Scientist: The target is a cytoplasmic protein from Salmonella, and the binder is an 89-residue helical minibinder.

Target sequence: MKIEYQEGGAESRLVITSGFLWWRKHIHLVDEILLRVPQLRAVSEGFFIVTTTVSGFTADVLRAEMIVEGMGYKVMNAEMIHNSCIEADK

Starting binder: SPEAARAQVEAALGYARGLREQGFSPEEAAREVFRLLRATGFRPPRRTIEAVHRAIERMLREGPPAFESPEDQEVARAMLEELEEMLRQ

Folding the sequences together gives this model.
């Protein structure tokens, strides 16, 4: 399961991607987010790779990021990916 | 989109490669991937099934350069049969 935060300004997105064999775990995570942050909206697409885009106001999406991190998932973003490359050299 | 559908085909071919390494033929690997999909309870929308079917048809028209191996091409042909069965439902 890959989870990416995408900054969009006033609105942002949390993009959750899983292989189809983990569909139940995938949808359970999405349902947990929407239960705790009900103002967010989610759209799922895919077949053998399932992608759910959770979107809304940036503050709400950042709250969702904290929730999934508290559940033990790692969340990536463009800034974290860039810093991870730099951090690996240290 | 056509790019997204091709990515779905590539993912399925990846799963099938793992099964072929376990001794499955290309046709058996394709059937097993679709059996596993059905077992998860996930139901892809008809429009997604159609898009993936079109992507495989395009790749087969492109021929061997579209595939990493002849075995992947055989898996793709078997996947068309599986997708056509799904569309008949």
């Amino acid at each position: 399961m890959k989870i990416e935060y995408q900054e969009g300004g006033a609105e942002s997105r949390l993009v959750i991607t899983s292989g189809f064999l983990w569909w139940r775990k995938h949808i359970h995570l999405v349902d947990e987010i929407l239960l705790r942050v009900p103002q967010l909206r989610a759209v799922s697409e895919g077949f053998f790779i399932v992608t759910t885009t959770v979107s809304g106001f940036t503050a709400d999406v950042l709250r969702a990021e904290m929730i999934v991190e508290g559940m033990g998932y790692k969340v990536m973003n463009a800034e974290m990916i860039h810093n991870s490359c730099i951090e690996a050299d240290k | 989109s056509p790019e997204a559908a091709r990515a779905q085909v590539e993912a399925a071919l990846g799963y099938a490669r793992g099964l072929r390494e376990q001794g499955f033929s290309p046709e058996e690997a394709a059937r097993e991937v679709f059996r596993l999909l059905r077992a998860t309870g996930f139901r892809p929308p008809r429009r997604t099934i159609e898009a993936v079917h079109r992507a495989i048809e395009r790749m087969l028209r492109e021929g061997p350069p579209a595939f990493e191996s002849p075995e992947d091409q055989e898996v793709a042909r078997a996947m068309l049969e599986e997708l056509e069965e799904m569309l008949r439902q």

What does the site look like?

Colleague: It is mostly hydrophobic. One target loop carries F20 and L21, with W23 and R24 in a nearby helix. Another carries G46, F47 and F48, leading into a strand with I49 and V50. Structures and outcomes alike are computed here, and none is measured. Each round is compared with the reference, the best design so far.

Scientist: Does the binder bind the target better with I49->F, in its third helix?

Colleague: No, it is predicted to be far worse. The binder's I49 rests against target F47, and with phenylalanine no reliable pose emerges. A rigid ring may not fit there. The start remains the reference.

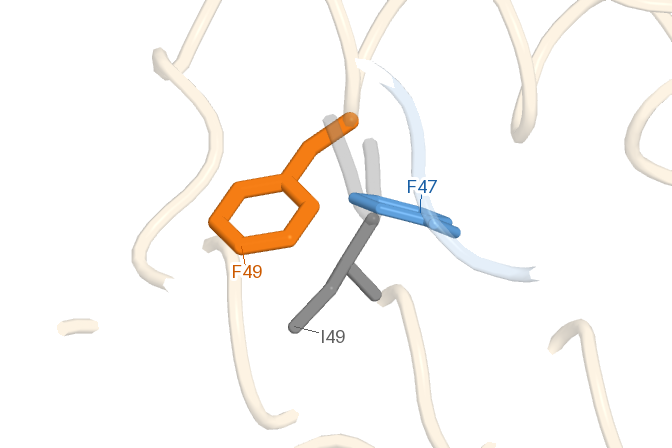
I49->F beside target F47, with the old side chain gray, the new one orange and the target blue. In every panel, a dashed line is a polar contact in that particular model; the text follows the consensus of the predictions, so the two can differ.

Scientist: What's V52->W, in the same helix, likely to do to binding?

Colleague: Enhance it, by the prediction. Valine touches only target F47, while the larger indole also reaches F48, which may explain the gain. Elsewhere, binder Y15 gains hydrogen bonds to the backbone of target F20 and F48, while binder T40 loses target F20 and L21. This variant becomes the reference.

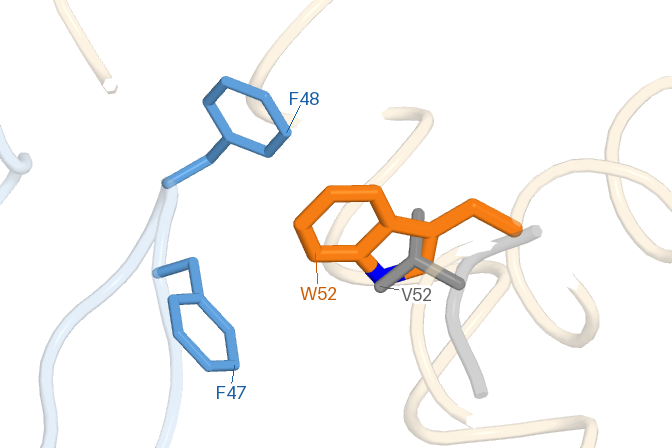
V52->W with target F47 and F48.

Scientist: Suppose I claim that A12->M/Y15->L, in the first helix, beats the reference. Do you agree?

Colleague: I disagree; its predicted binding is far worse. Binder A12 sits against target F48, and Y15 lies over target G19, F20, L21 and F48. The variant cannot be placed with confidence. Methionine may crowd F48, and leucine lacks tyrosine's ring and hydroxyl, but the two effects cannot be separated.

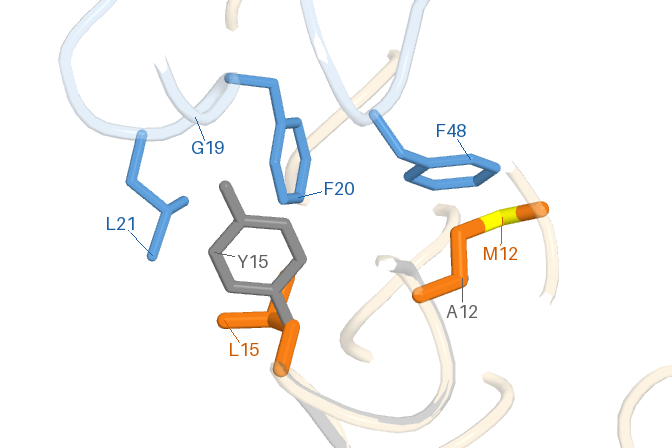
A12->M/Y15->L laid onto the earlier design's pose, with target G19, F20, L21 and F48.

Scientist: Is P44->Y, in the loop after the second helix, a gain or a loss?

Colleague: Seemingly a large loss in computed binding. Tyrosine touches target F47 as proline does, but binder F42 trades its contact with F47 for target I27. Proline's rigidity may help hold this binder loop in shape.

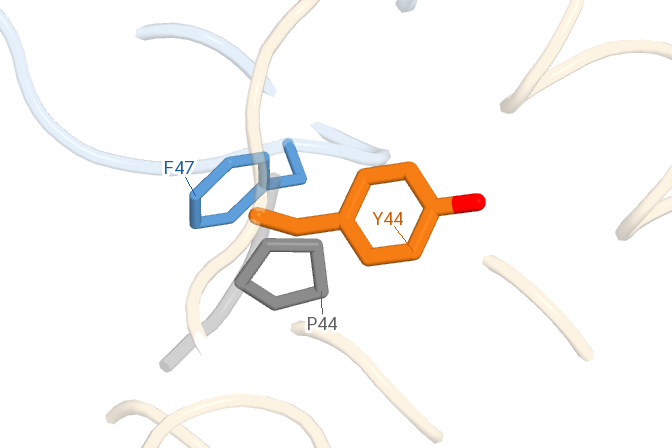
P44->Y next to target F47.

Scientist: Is V33->Y, in the second helix, a poorer binder than the reference?

Colleague: Yes, far poorer as modelled. Valine meets target F48, and the tyrosine variant has no dependable pose. The space beside F48 probably suits a compact side chain.

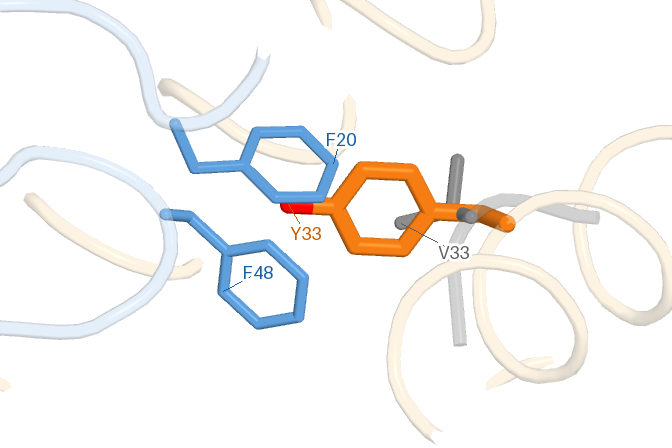
V33->Y laid onto the earlier design's pose, with target F20 and F48.

Scientist: Rank L37->H, also in the second helix, against the reference. Which binds more strongly?

Colleague: The variant appears stronger in the prediction. Histidine keeps leucine's contacts with target F20, F47 and F48 and adds a hydrogen bond to the F47 backbone, plausibly satisfying a polar group among the rings. Binder Y15 loses its bonds to the target backbone, while T40 regains target F20. The reference now carries H37 and W52.

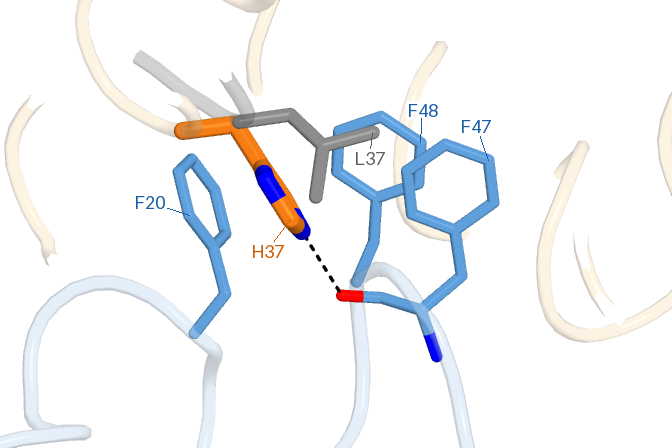
L37->H among target F20, F47 and F48.

Scientist: Does it bind better with T40->S/P45->A?

Colleague: No, the prediction is far worse. Binder T40, in the second helix, touches target F20 and W23, while P45 in the following loop has no consistent target contact. No trustworthy pose results, and this pair alone cannot tell us which edit is responsible.

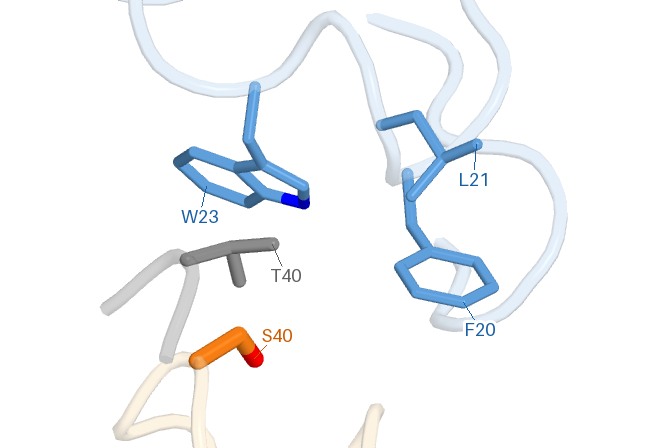
The T40->S part of the pair, with target F20, L21 and W23.

Scientist: What's T40->S likely to do by itself?

Colleague: Greatly diminish predicted binding. Serine lacks threonine's methyl group, and it keeps target F20 but loses W23. In this reference, the edit is damaging even with binder P45 intact.

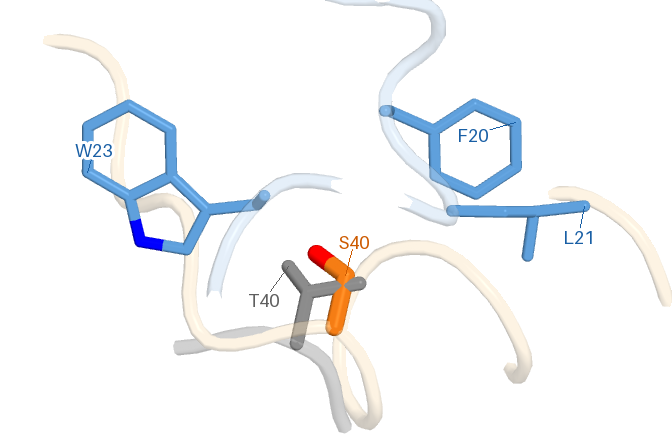
T40->S near target F20, L21 and W23.

Scientist: Say Y15->A/T40->S is a better binder than the reference. Agree or disagree?

Colleague: Disagree; it is expected to bind far worse. Alanine removes the ring that covers target F20 and L21, and the binder's placement becomes uncertain. Since serine alone is already costly, the alanine's share is unknown.

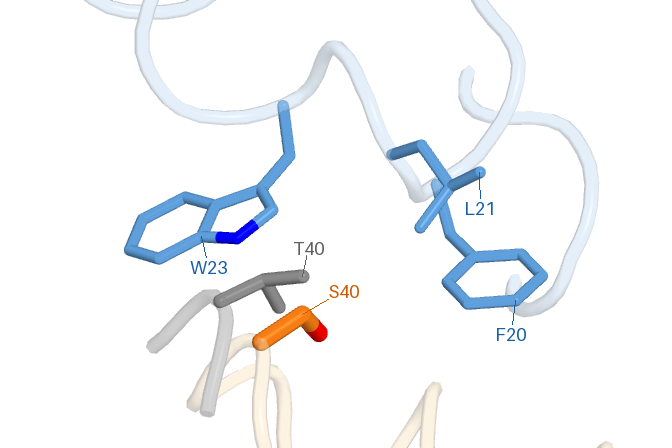
The T40->S edit of this pair, beside target F20, L21 and W23.

Scientist: In your view, is T40->S/W52->V a gain or a loss?

Colleague: A predicted gain. Binder S40 touches only target F20, and the restored V52 only F47. However, the backbone of binder A39 now hydrogen-bonds to target R24, and binder T48 and M79 meet target F47 and F48, respectively. Only position 52 separates this from the lone serine variant, so valine is favored alongside H37 and S40, perhaps because less bulk lets the helices settle. Whether serine itself helps is unresolved. The new reference carries H37, S40 and V52.

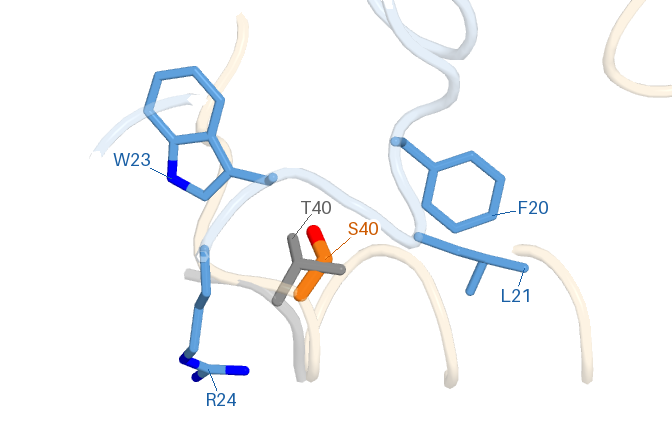
T40->S with target F20, L21, W23 and R24.

Scientist: Does I56->V make a poorer binder?

Colleague: No, an equivalent one as computed. Neither side chain at this third-helix position keeps contact with the target. Binder M79 slips off target F48 at no evident cost, and the reference keeps I56.

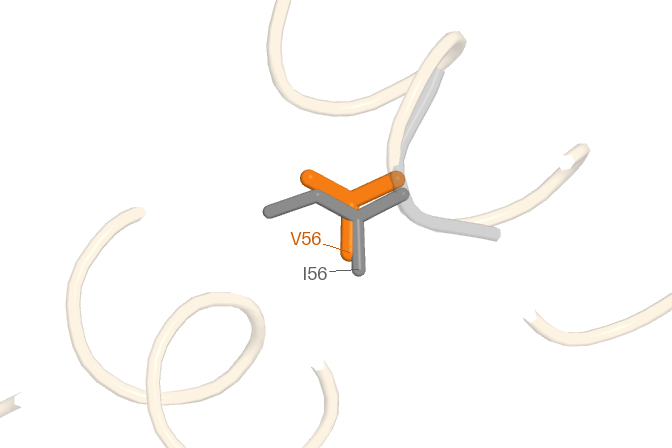
I56->V, with no target residue close enough to be drawn.

Scientist: Which binds more strongly, V33->W or the reference?

Colleague: The reference, by a wide predicted margin. Tryptophan reaches target F20 as well as F48, but binder Y15 loses target L21. As with tyrosine here, a large ring seems to disturb the surrounding fit, even though this one touches more of the target.

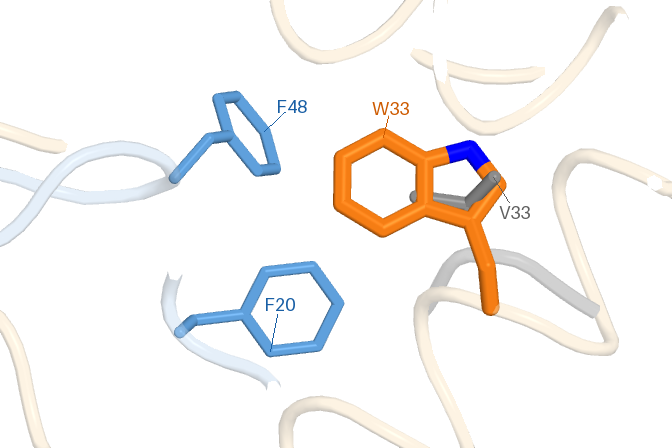
V33->W with target F20 and F48.

Scientist: Is binding better with F42->W, in the binder's loop?

Colleague: No, it is modelled as about the same. Tryptophan keeps target W23, G46, F47 and V50, adds S44 and E45, and hydrogen-bonds to the backbone of G46 and F47. The contacts don't explain why no benefit follows. F42 stays.

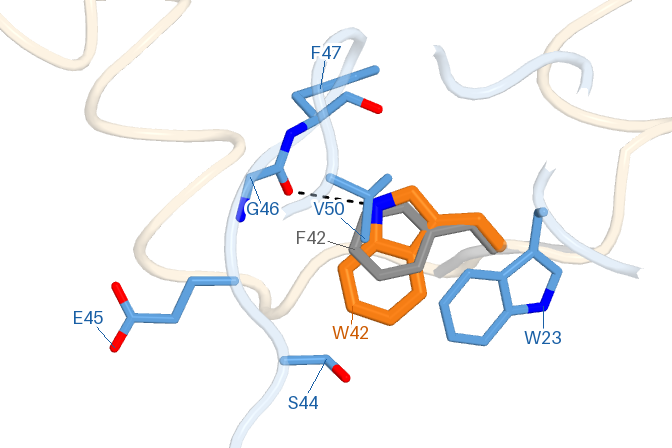
F42->W amid target W23, S44, E45, G46, F47 and V50.

Scientist: And what's F42->I likely to do?

Colleague: Diminish binding, the prediction says. Isoleucine touches target F20, W23 and V50 but gives up G46 and F47, and the bond from binder A39 to target R24 disappears. Both aromatic residues span the gap from target W23 to F47, which a shorter, branched chain apparently cannot.

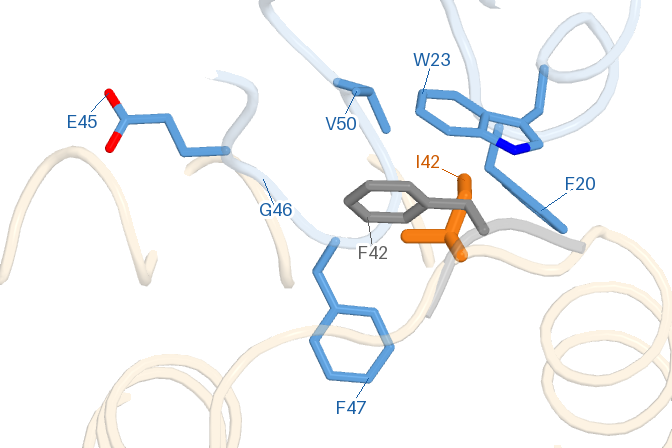
F42->I with target F20, W23, E45, G46, F47 and V50.

Scientist: Take the claim that H37->W improves on the reference. Do you agree?

Colleague: No, its computed binding is worse. Tryptophan retains target F20, F47 and F48, and even the F47 backbone bond, but binder Y15 loses target L21. Histidine may offer the better balance, with a hydrogen bond that leucine's side chain cannot make and less bulk than tryptophan.

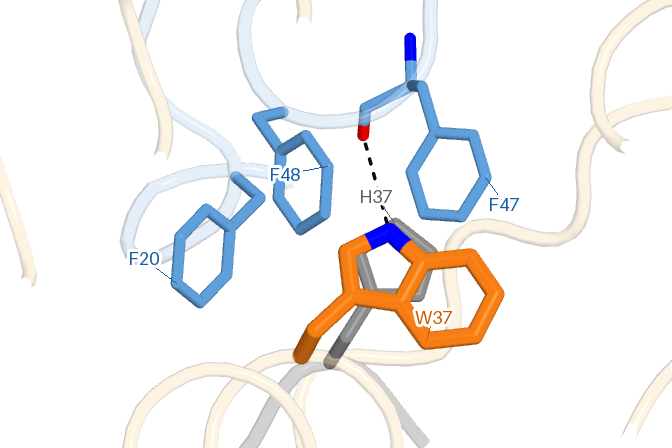
H37->W among target F20, F47 and F48.

Scientist: Would you call Q8->D, in the first helix, a gain or a loss?

Colleague: A loss, as predicted. Glutamine lies against target G46 and F47 and hydrogen-bonds to the backbone of target F47, F48 and I49. Aspartate keeps those bonds but trades contact with G46 for F48. Its shorter reach, or the cost of partly burying a charge, may be responsible.

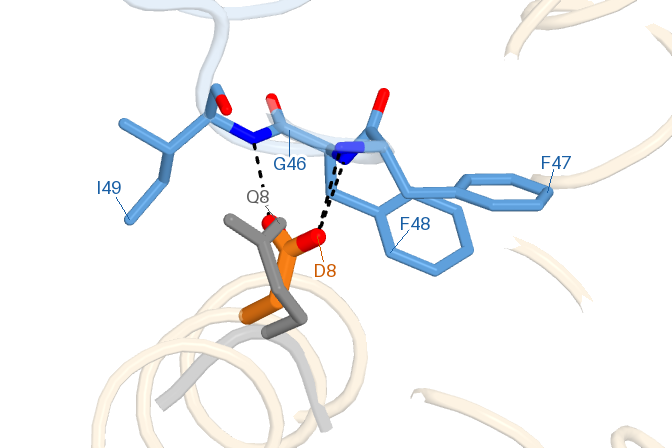
Q8->D beside target G46, F47, F48 and I49.

Scientist: Is Q8->R a poorer binder than the reference?

Colleague: Yes, it is expected to be far poorer. Arginine loses target G46 and the bond to the F48 backbone. Binder H37 switches its bond from target F47 to F48, and binder A39 lets go of target R24. A long, charged side chain seems to upset a network that a neutral amide fits.

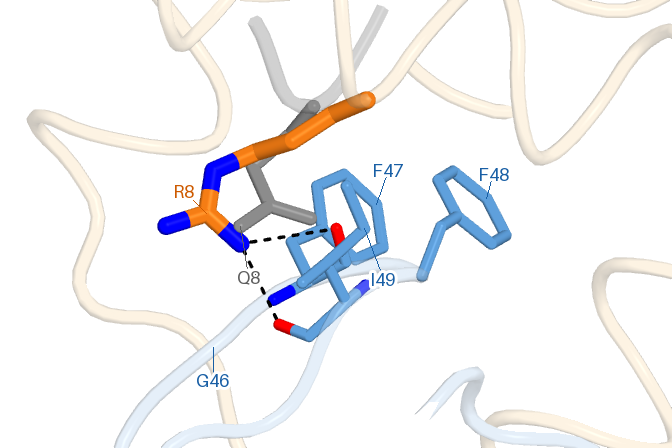
Q8->R beside target G46, F47, F48 and I49.

Scientist: Which design ranks best overall?

Colleague: The one that differs from the start by L37->H/T40->S, with valine back at position 52. Its predicted binding is far better than the start's, and its interface is modelled with confidence.

Final binder: SPEAARAQVEAALGYARGLREQGFSPEEAAREVFRLHRASGFRPPRRTIEAVHRAIERMLREGPPAFESPEDQEVARAMLEELEEMLRQ

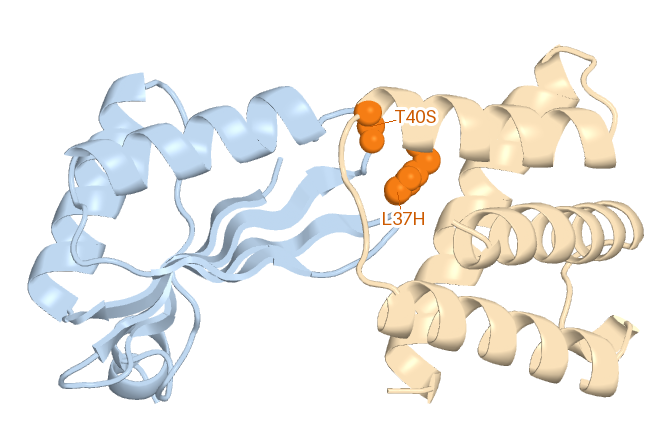
The whole final complex, with the target pale blue, the binder pale orange and the changed side chains, H37 and S40, as orange spheres.

Scientist: So what does this target want from a binder?

Colleague: The predictions favor a close, largely hydrophobic fit around target F47 and F48. Binder P44, T48, I49, V52, L83 and M86 surround F47, while A12, V33 and M79 meet F48, and F34 touches both. Binder Y15 and L36 cover target F20 and L21. At binder position 42, either phenylalanine or tryptophan bridges target W23 and F47.

They also favor modestly sized polar side chains that bond to the backbone around target F47: glutamine at binder position 8 and histidine at 37. Binder positions 40 and 52 are best judged together, since tryptophan at 52 helps alongside L37 and T40, whereas valine does better alongside H37 and S40.

On the binder, the predictions argue against large rings at 33 and 49, tyrosine at 44, tryptophan at 37, isoleucine at 42, and aspartate or arginine at 8. Extra contacts alone are a poor guide, because a bigger side chain can touch more of the target while its neighbors lose their hold.